# Designing a minibinder against an amino acid permease

The target is an amino acid permease from an Actinomycetes bacterium, possibly just one domain of it.

Target sequence: MFKSIHRHYLRVDRALEANLTAGMIRPRRNTVVVLVGNVHGGAVQALSYAKSLNPNYLVAVRLVEGDEEADEVQKLWLDAGFDIPLETVYSPYRELRRPLLEFLDRLDEQYENDNVTVIIPEFVVRHWWENILHNQSALRIKRWLLFRRGTMVTSVPYHID

Starting minibinder: MDEEELESIILQAELLLAENTDDDDDDPLLHVTYYMDDDDDNVFIVQFHTSDGTTITVPVRLD

Predicted complex (target, then binder):
């Protein structure tokens, strides 16, 4: 609580001013990419939110280290019955940044998009410090994507009881 | 150069999101969106989306 006090002042004051001037900005063409780390409850919540945005193109993306992992993940996706395409992106040995950014570049070339929203499902437990420790990859991904003009990143929390 | 400050802002926003997912909160946060301001590359926008459909937009400068 106390460590968010200074952030609270910043957020409240600016949010009130922004609400007075910010209209609803709805991009006419939107592409939604859901980053999938695990095929379970978090993916369902993130996919459900993604569909609610009524995107012009919706795709799930999983970074994999090779063909064996790609085949395994595609089988799990098919068995889960999701009606959204899953793209596996080759990401050898812990390299996340370049494959992800190259995928987004290819997507921009294939579709005339003004905006791309990347959705990251994030596991949330009752103890917030555990959430921070488990989401280091998500923080790096957000940092890389936020310097990309026209890209929005949305964190969608999920709980597993 | 300002990567650590951006990470701190992201962490605080997501902690606030996690803390406000309880049913006891009058305006629980459902998710948060981040993007670069269209007009100023040094400004990032953090949008909090609440269960009542309200969007709270917080511009943050990384200088």
């Amino acid at each position: 609580m106390f460590k968010s006090i200074h952030r609270h002042y910043l957020r409240v004051d600016r949010a009130l001013e922004a609400n007075l001037t910010a209209g609803m900005i709805r991009p006419r063409r939107n592409t939604v990419v859901v980053l999938v780390g695990n095929v379970h409850g978090g993916a369902v919540q993130a996919l459900s939110y993604a569909k609610s945005l009524n995107p012009n193109y919706l795709v799930a993306v999983r970074l994999v280290e090779g063909d064996e992992e790609a085949d395994e993940v595609q089988k799990l996706w098919l068995d889960a019955g999701f009606d959204i395409p899953l793209e596996t992106v080759y990401s050898p040995y812990r390299e996340l940044r370049r494959p992800l950014l190259e995928f987004l570049d290819r997507l921009d070339e294939q579709y005339e998009n003004d905006n791309v929203t990347v959705i990251i499902p994030e596991f949330v437990v009752r103890h917030w410090w555990e959430n921070i420790l488990h989401n280091q990859s998500a923080l790096r991904i957000k940092r890389w994507l936020l310097f990309r003009r026209g890209t929005m990143v949305t964190s969608v929390p999920y709980h597993i009881d | 150069m300002d990567e650590e400050e951006l990470e701190s802002i992201i962490l605080q926003a997501e902690l606030l999101l996690a803390e406000n997912t309880d049913d006891d909160d009058d305006d629980p946060l459902l998710h948060v969106t981040y993007y670069m301001d269209d007009d100023d590359d040094n400004v990032f926008i953090v949008q909090f989306h609440t269960s009542d459909g309200t969007t709270i937009t917080v511009p943050v400068r990384l200088d």

All structures and binding changes here are computational predictions, not experimental observations.

## Trial 1: V32H and P59I

The binder's V32, in its first strand, forms a backbone hydrogen bond with target S155. P59, in its third strand, has no steady target contact.

Set against the starting design, the variant is predicted to bind far more weakly, and it is dropped. It has no reliable docked structure. Valine favors strands, so histidine may disturb the pairing with the target, although removing the proline could also matter.

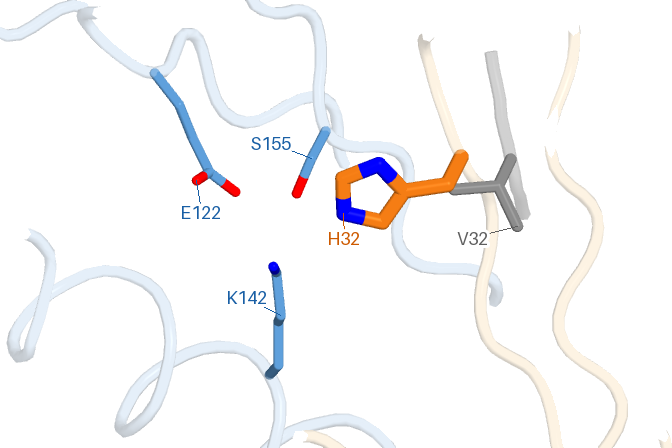
V32H near target E122, K142 and S155, with the old side chain gray, the new one orange and target residues blue. The close-ups each come from a single predicted structure, whose polar contacts are dashed; the text follows the consensus of the predictions, so the two can differ.

## Trial 2: A18Y and D38N

A18, on the binder's first helix, only grazes target V124. The loop residue D38 makes a backbone hydrogen bond to target R149.

The prediction is a tighter binder, and this variant becomes the running best. In a shifted pose, Y18 rests against target V124 and N131 and hydrogen-bonds to E122 and N135, while N38 only brushes R149. Tyrosine probably suits this partly polar patch by offering both a ring and a hydroxyl, though its effect is not isolated.

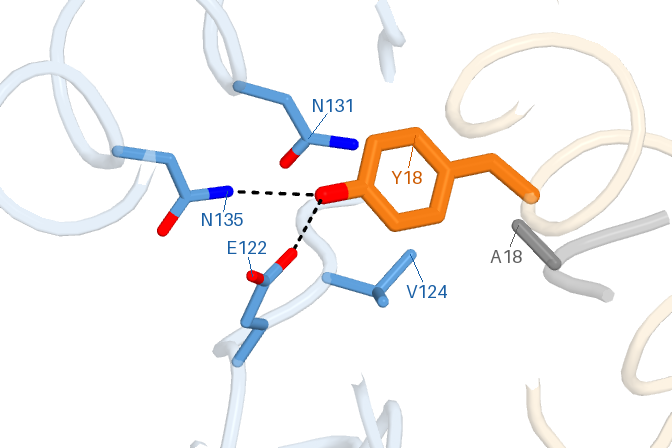
A18Y with target E122, V124, N131 and N135.

## Trial 3: L11I, E14M and D22E

All three sit on the first helix. L11 touches target L139, and D22 has no steady partner. E14 forms a salt bridge with target K142 and a hydrogen bond to S155, but lies near the like-charged E122.

This binder is expected to stick far worse than the running best and is discarded. No dependable pose emerges. Losing the polar contacts at position 14 may contribute, but the three effects cannot be separated.

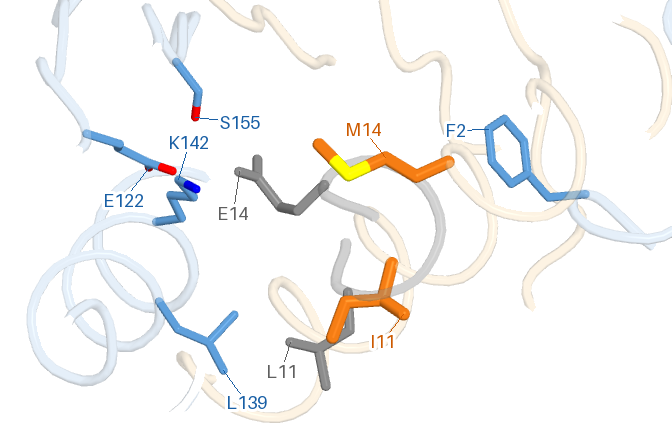
E14M and L11I near target E122, L139, K142 and S155.

## Trial 4: A13V and Y18R

The helix residue A13 makes no steady target contact, while Y18 engages target E122, V124, N131 and N135.

Predicted binding is far inferior, with no convincing pose, so the running best stands. Arginine may be a poor substitute for the ring of Y18, and valine, branched close to the backbone, may also weaken the helix.

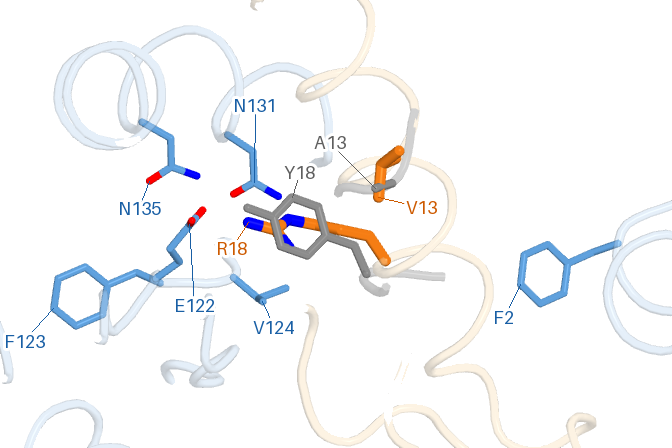
Y18R and A13V near target E122, V124, N131 and N135.

## Trial 5: L15I and L17T

These two helix leucines lie against the target, L15 on W128 and L17 on P157.

The model makes this a much looser binder, and neither substitution is kept. The pose moves, I15 only skims target W129, and T17 has no steady contact. Binder L11 and Y18 gain some packing, which apparently cannot make up for the two lost hydrophobic contacts.

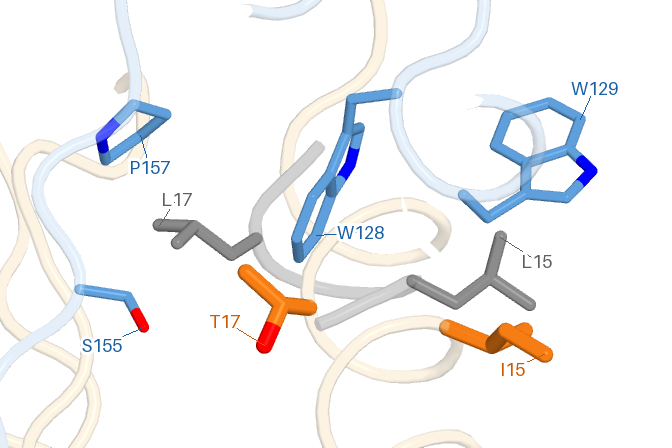
L15I and L17T with target W128, W129, S155 and P157.

## Trial 6: H31R and Y35D

In the binder's first strand, H31 rests on target Y49, T154 and V156, and Y35 on target M152.

The binder bearing both is predicted to hold the target far worse and is set aside. It cannot be placed with confidence. Both substitutions bring charge to an uncharged surface, and aspartate is also a poor strand former, so either could be responsible.

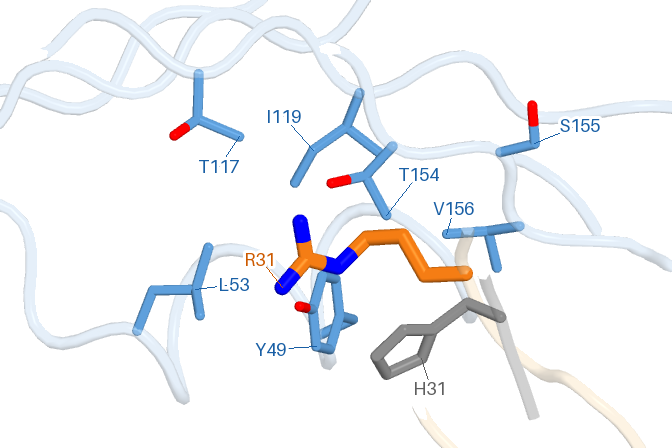
H31R near target Y49, T154, S155 and V156.

## Trial 7: E19R and V58I

The helix residue E19 has no steady contact, and V58, in the third strand, just reaches target L10.

Against the running best, computed binding is superior, and both substitutions are carried forward. R19 now lies on target W128, while I58 only grazes target Y9. The pose adjusts, bringing binder L11 and L15 onto target I132 and binder T21 onto V124, although binder I10 leaves L139. Arginine stacks well on aromatic rings, which makes R19 the likelier contributor.

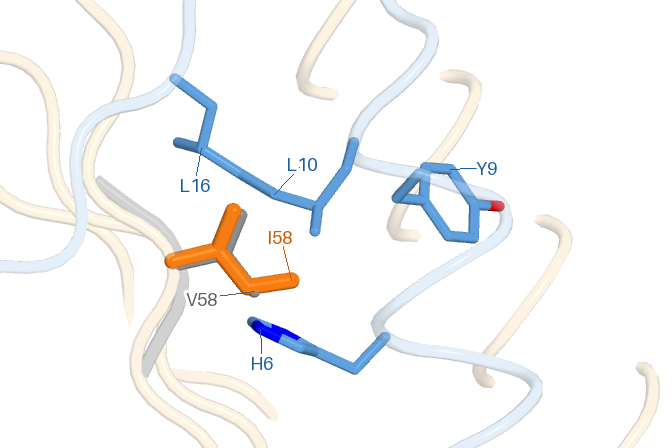
V58I with target H6, Y9, L10 and L16.

## Trial 8: L6M, A13T and R61L

L6, early in the first helix, touches target F147. Neither A13 in that helix nor R61 in the third strand has a steady partner.

The predicted result is looser binding, so the running best stays. M6 reaches target L146 as well as F147, T13 hydrogen-bonds to target Y9, and L61 remains unengaged. These gains do not explain the decline. As with valine earlier, a branched residue at position 13 may cost helix stability.

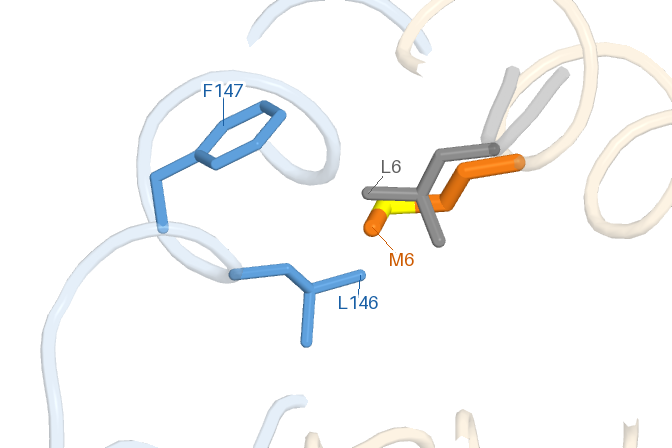
L6M with target L146 and F147.

## Trial 9: V32L and I56E

V32 pairs its backbone with target S155, while I56, in the third strand, has no steady target contact.

This variant is expected to stick far less well and is dropped. The pose shifts, yet L32 keeps the backbone bond and E56 gains no partner, so the contacts offer no clear cause. Leucine may support the strand less well than valine.

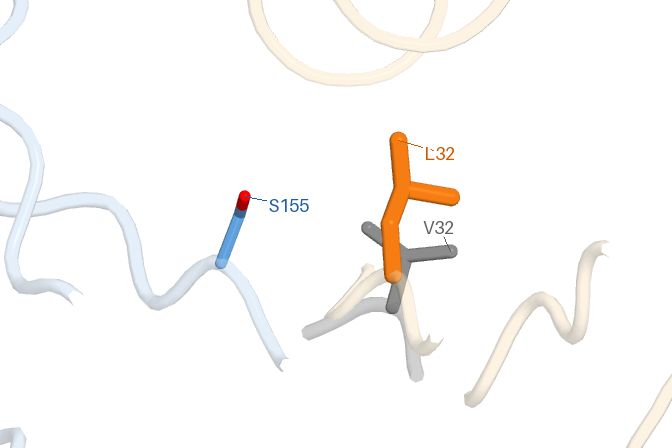
V32L beside target S155.

## Trial 10: D22I, H31A and I56E

The helix residue D22 lightly touches target R126 and H159. The strand residue H31 covers target Y49, T154 and V156, and I56 has no steady contact.

Predicted binding surpasses the running best, and all three are kept. In a shifted pose, I22 nestles against target V124, R126 and W128, and binder D23 gains a hydrogen bond to W128. A31 retains only Y49, and E56 stays unengaged. New hydrophobic packing at position 22 plausibly drives the gain. Because I56E is tolerated here, V32L becomes the main suspect in the previous trial.

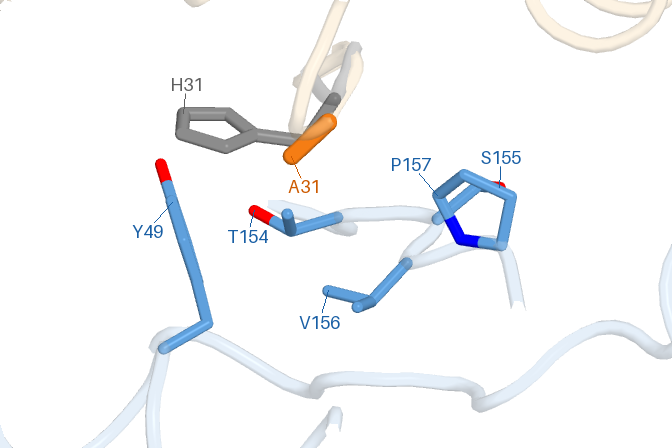
H31A with target Y49, T154, S155, V156 and P157.

## Trial 11: L15F, L17F and D39E

On the helix, L15 touches target W128 and I132, and L17 touches S155 and P157. The loop residue D39 has no steady contact.

The computed outcome is much looser binding, and the variant is discarded. F17 keeps both partners and E39 finds none, but F15 loses I132. The hydrogen bonds from binder E14 to target S155 and from binder D23 to target W128 also go. With isoleucine faring badly earlier, position 15 may need leucine's particular shape.

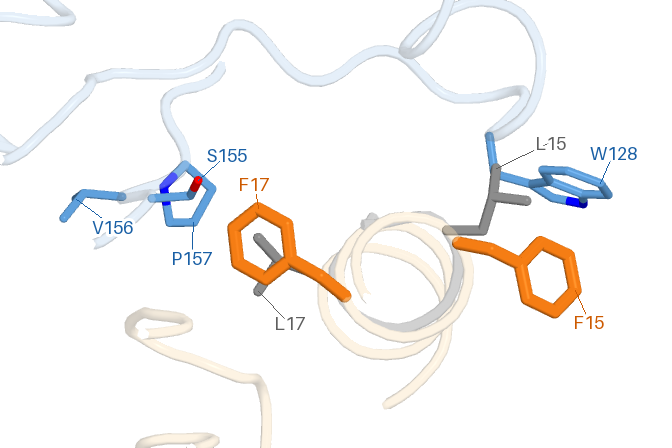
L17F and L15F with target W128, S155, V156 and P157.

## Trial 12: L11Y, Y34F and M36W

The helix residue L11 touches target I132. In the first strand, Y34 lies on target K142 and L146 and pairs its backbone with V153, while M36 grazes L146.

This binder is predicted to stick about as well as the running best, which stays. Y11 keeps I132, F34 loses only K142, and W36 hydrogen-bonds to the L146 backbone. The pose shifts, costing binder Y18 its bond to target E122. Gains and losses appear to cancel.

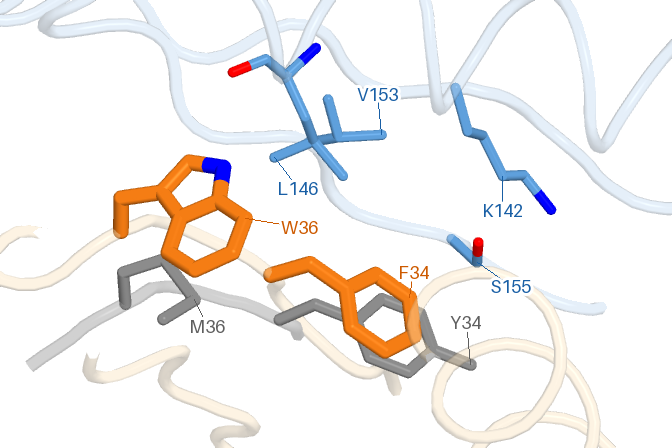
Y34F and M36W with target K142, L146, V153 and S155.

## Trial 13: E7N and D23F

On the first helix, E7 forms a salt bridge with target R143, and D23 hydrogen-bonds to target W128.

Predicted binding is indistinguishable from the running best, so neither is adopted. N7 hydrogen-bonds to R143 and still lies against it, while F23 packs against W128. Each keeps its partner through different chemistry, suggesting that neither charge is essential.

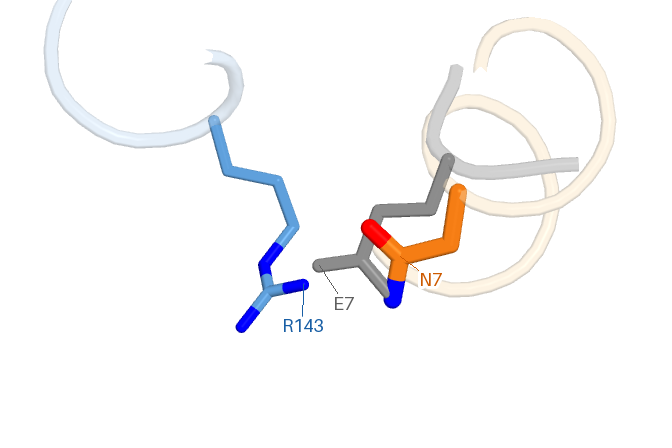
E7N with target R143.

## Trial 14: Y34R and F44Y

Y34 contacts target K142, L146 and V153. F44, in the second strand, also rests on L146.

The model predicts a far looser binder, with no reliable pose, and the variant is dropped. Arginine would put a positive charge near target K142 and remove a ring from L146, a plausible cause. The new hydroxyl at position 44 could also contribute.

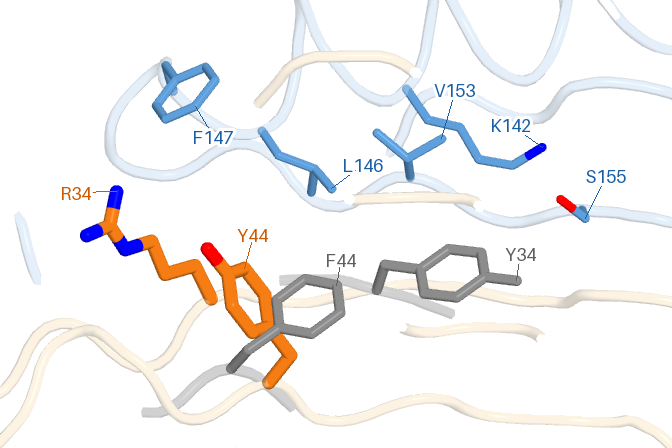
Y34R and F44Y near target K142, L146, F147 and V153.

## Trial 15: E5L and L17F

The helix residue E5 has no steady contact, while L17 touches target S155 and P157.

The variant is expected to hold the target as well as the running best, which is retained. L5 stays unengaged, and F17 adds target V156, though binder E14 and D23 again lose their hydrogen bonds. Phenylalanine seems acceptable at position 17, which points toward L15F as the problem in trial 11.

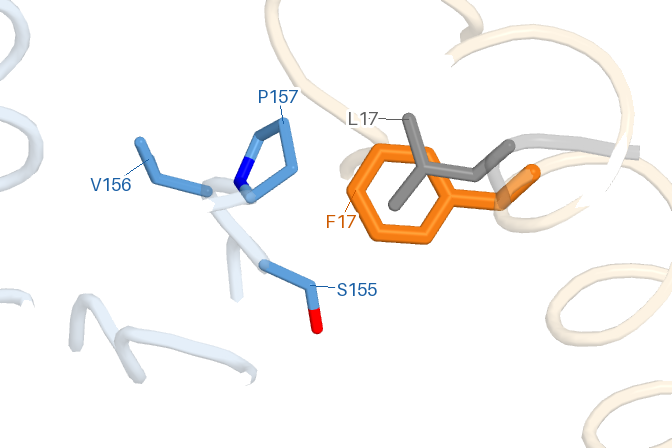
L17F with target S155, V156 and P157.

## Trial 16: L29P and L30F

The loop residue L29 grazes target P157. L30, opening the first strand, lightly touches target Y49, S155, V156 and P157.

Computed binding falls far below the running best, and both are discarded. P29 has no steady contact, and F30 settles on target Y49 while binder A31 loses it. Proline may distort the entry to the strand, or the larger ring may displace its neighbor.

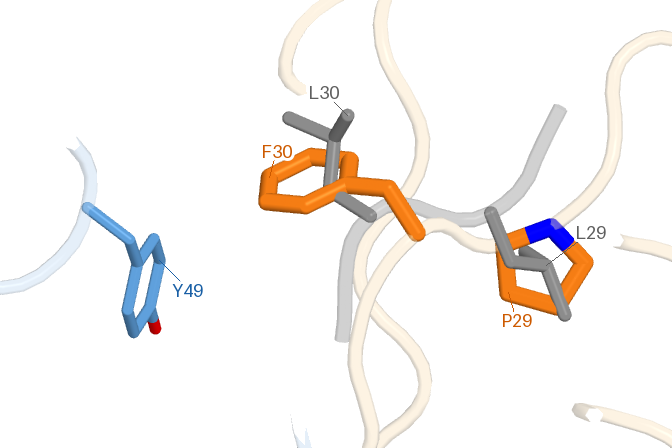
L30F and L29P with target Y49.

## Trial 17: E14T and Y34L

The helix residue E14 bonds with target K142 and S155 and sits near E122. The strand residue Y34 contacts target K142, L146 and V153.

The prediction puts this variant on par with the running best, which stays. In a shifted pose, T14 hydrogen-bonds to K142 and touches target L139, while L34 keeps L146 and the V153 backbone bond. Relief of the repulsion with E122 may offset the lost salt bridge, and position 34 apparently needs no ring.

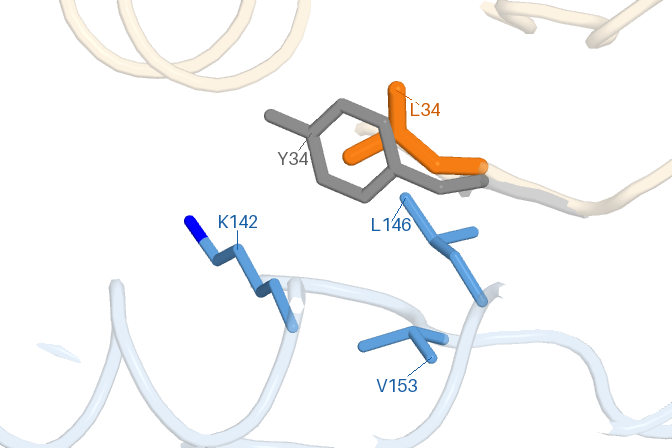
Y34L with target K142, L146 and V153.

## Trial 18: L17F, V32L and N38E

The helix residue L17 touches target S155 and P157, the strand residue V32 pairs with S155, and the loop residue N38 has no steady partner.

This binder is predicted to stick worse and is not kept. F17 and L32 preserve their contacts, and E38 gains a salt bridge with target R28 and a backbone bond to R149. Binder E14 and D23 lose hydrogen bonds, but they also did in trial 15 without a net cost. Suspicion again falls on V32L.

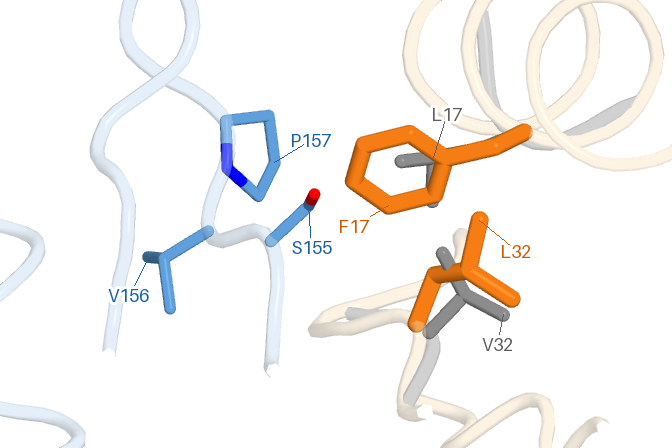
L17F and V32L with target S155, V156 and P157.

## Trial 19: I10W, L17Y and L29I

On the helix, I10 lies against target K142, and L17 against S155 and P157. The loop residue L29 grazes P157.

Predicted binding is far inferior, so the running best stands. W10 touches target L146 instead, Y17 loses steady contact, and I29 still only grazes P157. The pose shifts, pulling binder L11 off target I132 and binder E14 off S155. The bulkier rings may push the helix out of place.

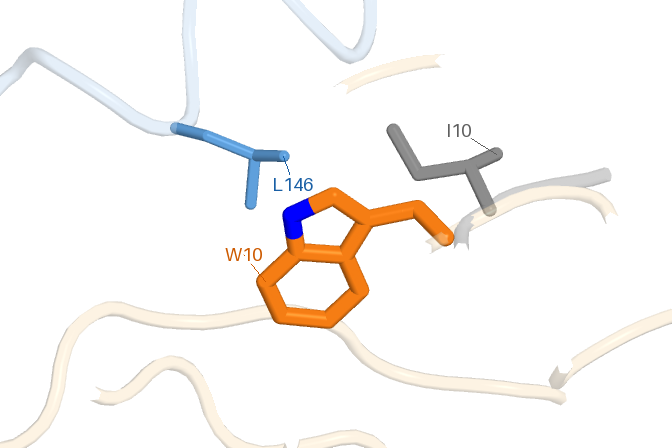
I10W with target L146.

## The overall best design

The design from trial 10 is the overall best, with a confidently modelled interface and far stronger predicted binding than the start. It carries A18Y, E19R, D22I, H31A, D38N, I56E and V58I.

Final sequence: MDEEELESIILQAELLLYRNTIDDDDDPLLAVTYYMDNDDDNVFIVQFHTSDGTTETIPVRLD

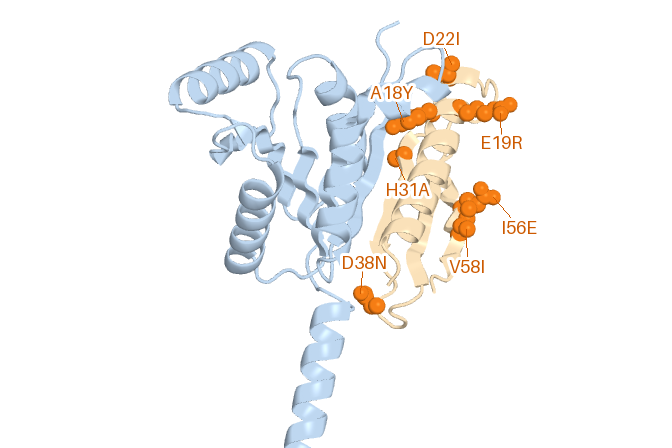
The final complex, with the target pale blue, the binder pale orange and side chains that differ from the start as orange spheres.

## What this target wants

The predictions favor a binder that lays a helix along the target and pairs a strand with target V153 and S155. Since substitutions came in groups, the preferences at single positions are inferences.

On the binder's helix, each improvement adds contact around target V124 and W128: tyrosine at 18, which also hydrogen-bonds to E122 and N135, arginine at 19 and isoleucine at 22. Leucine is favored at 15, against W128 and I132, and leucine or phenylalanine at 17, against P157. Positions 7 and 14 accept either glutamate or a suitable neutral hydrogen-bonding residue facing target R143 and K142.

On the binder's strand, the predictions favor valine at 32, tyrosine, phenylalanine or leucine at 34 against target L146, and the existing Y35 against M152. Alanine suffices at 31.

They argue against new charges at 31, 34 or 35, replacing L15, Y18 or V32, valine or threonine at 13, tryptophan at 10, and proline just before the strand. Extra contacts alone do not ensure better predicted binding, and they seem most useful when the helix packing and strand pairing stay intact.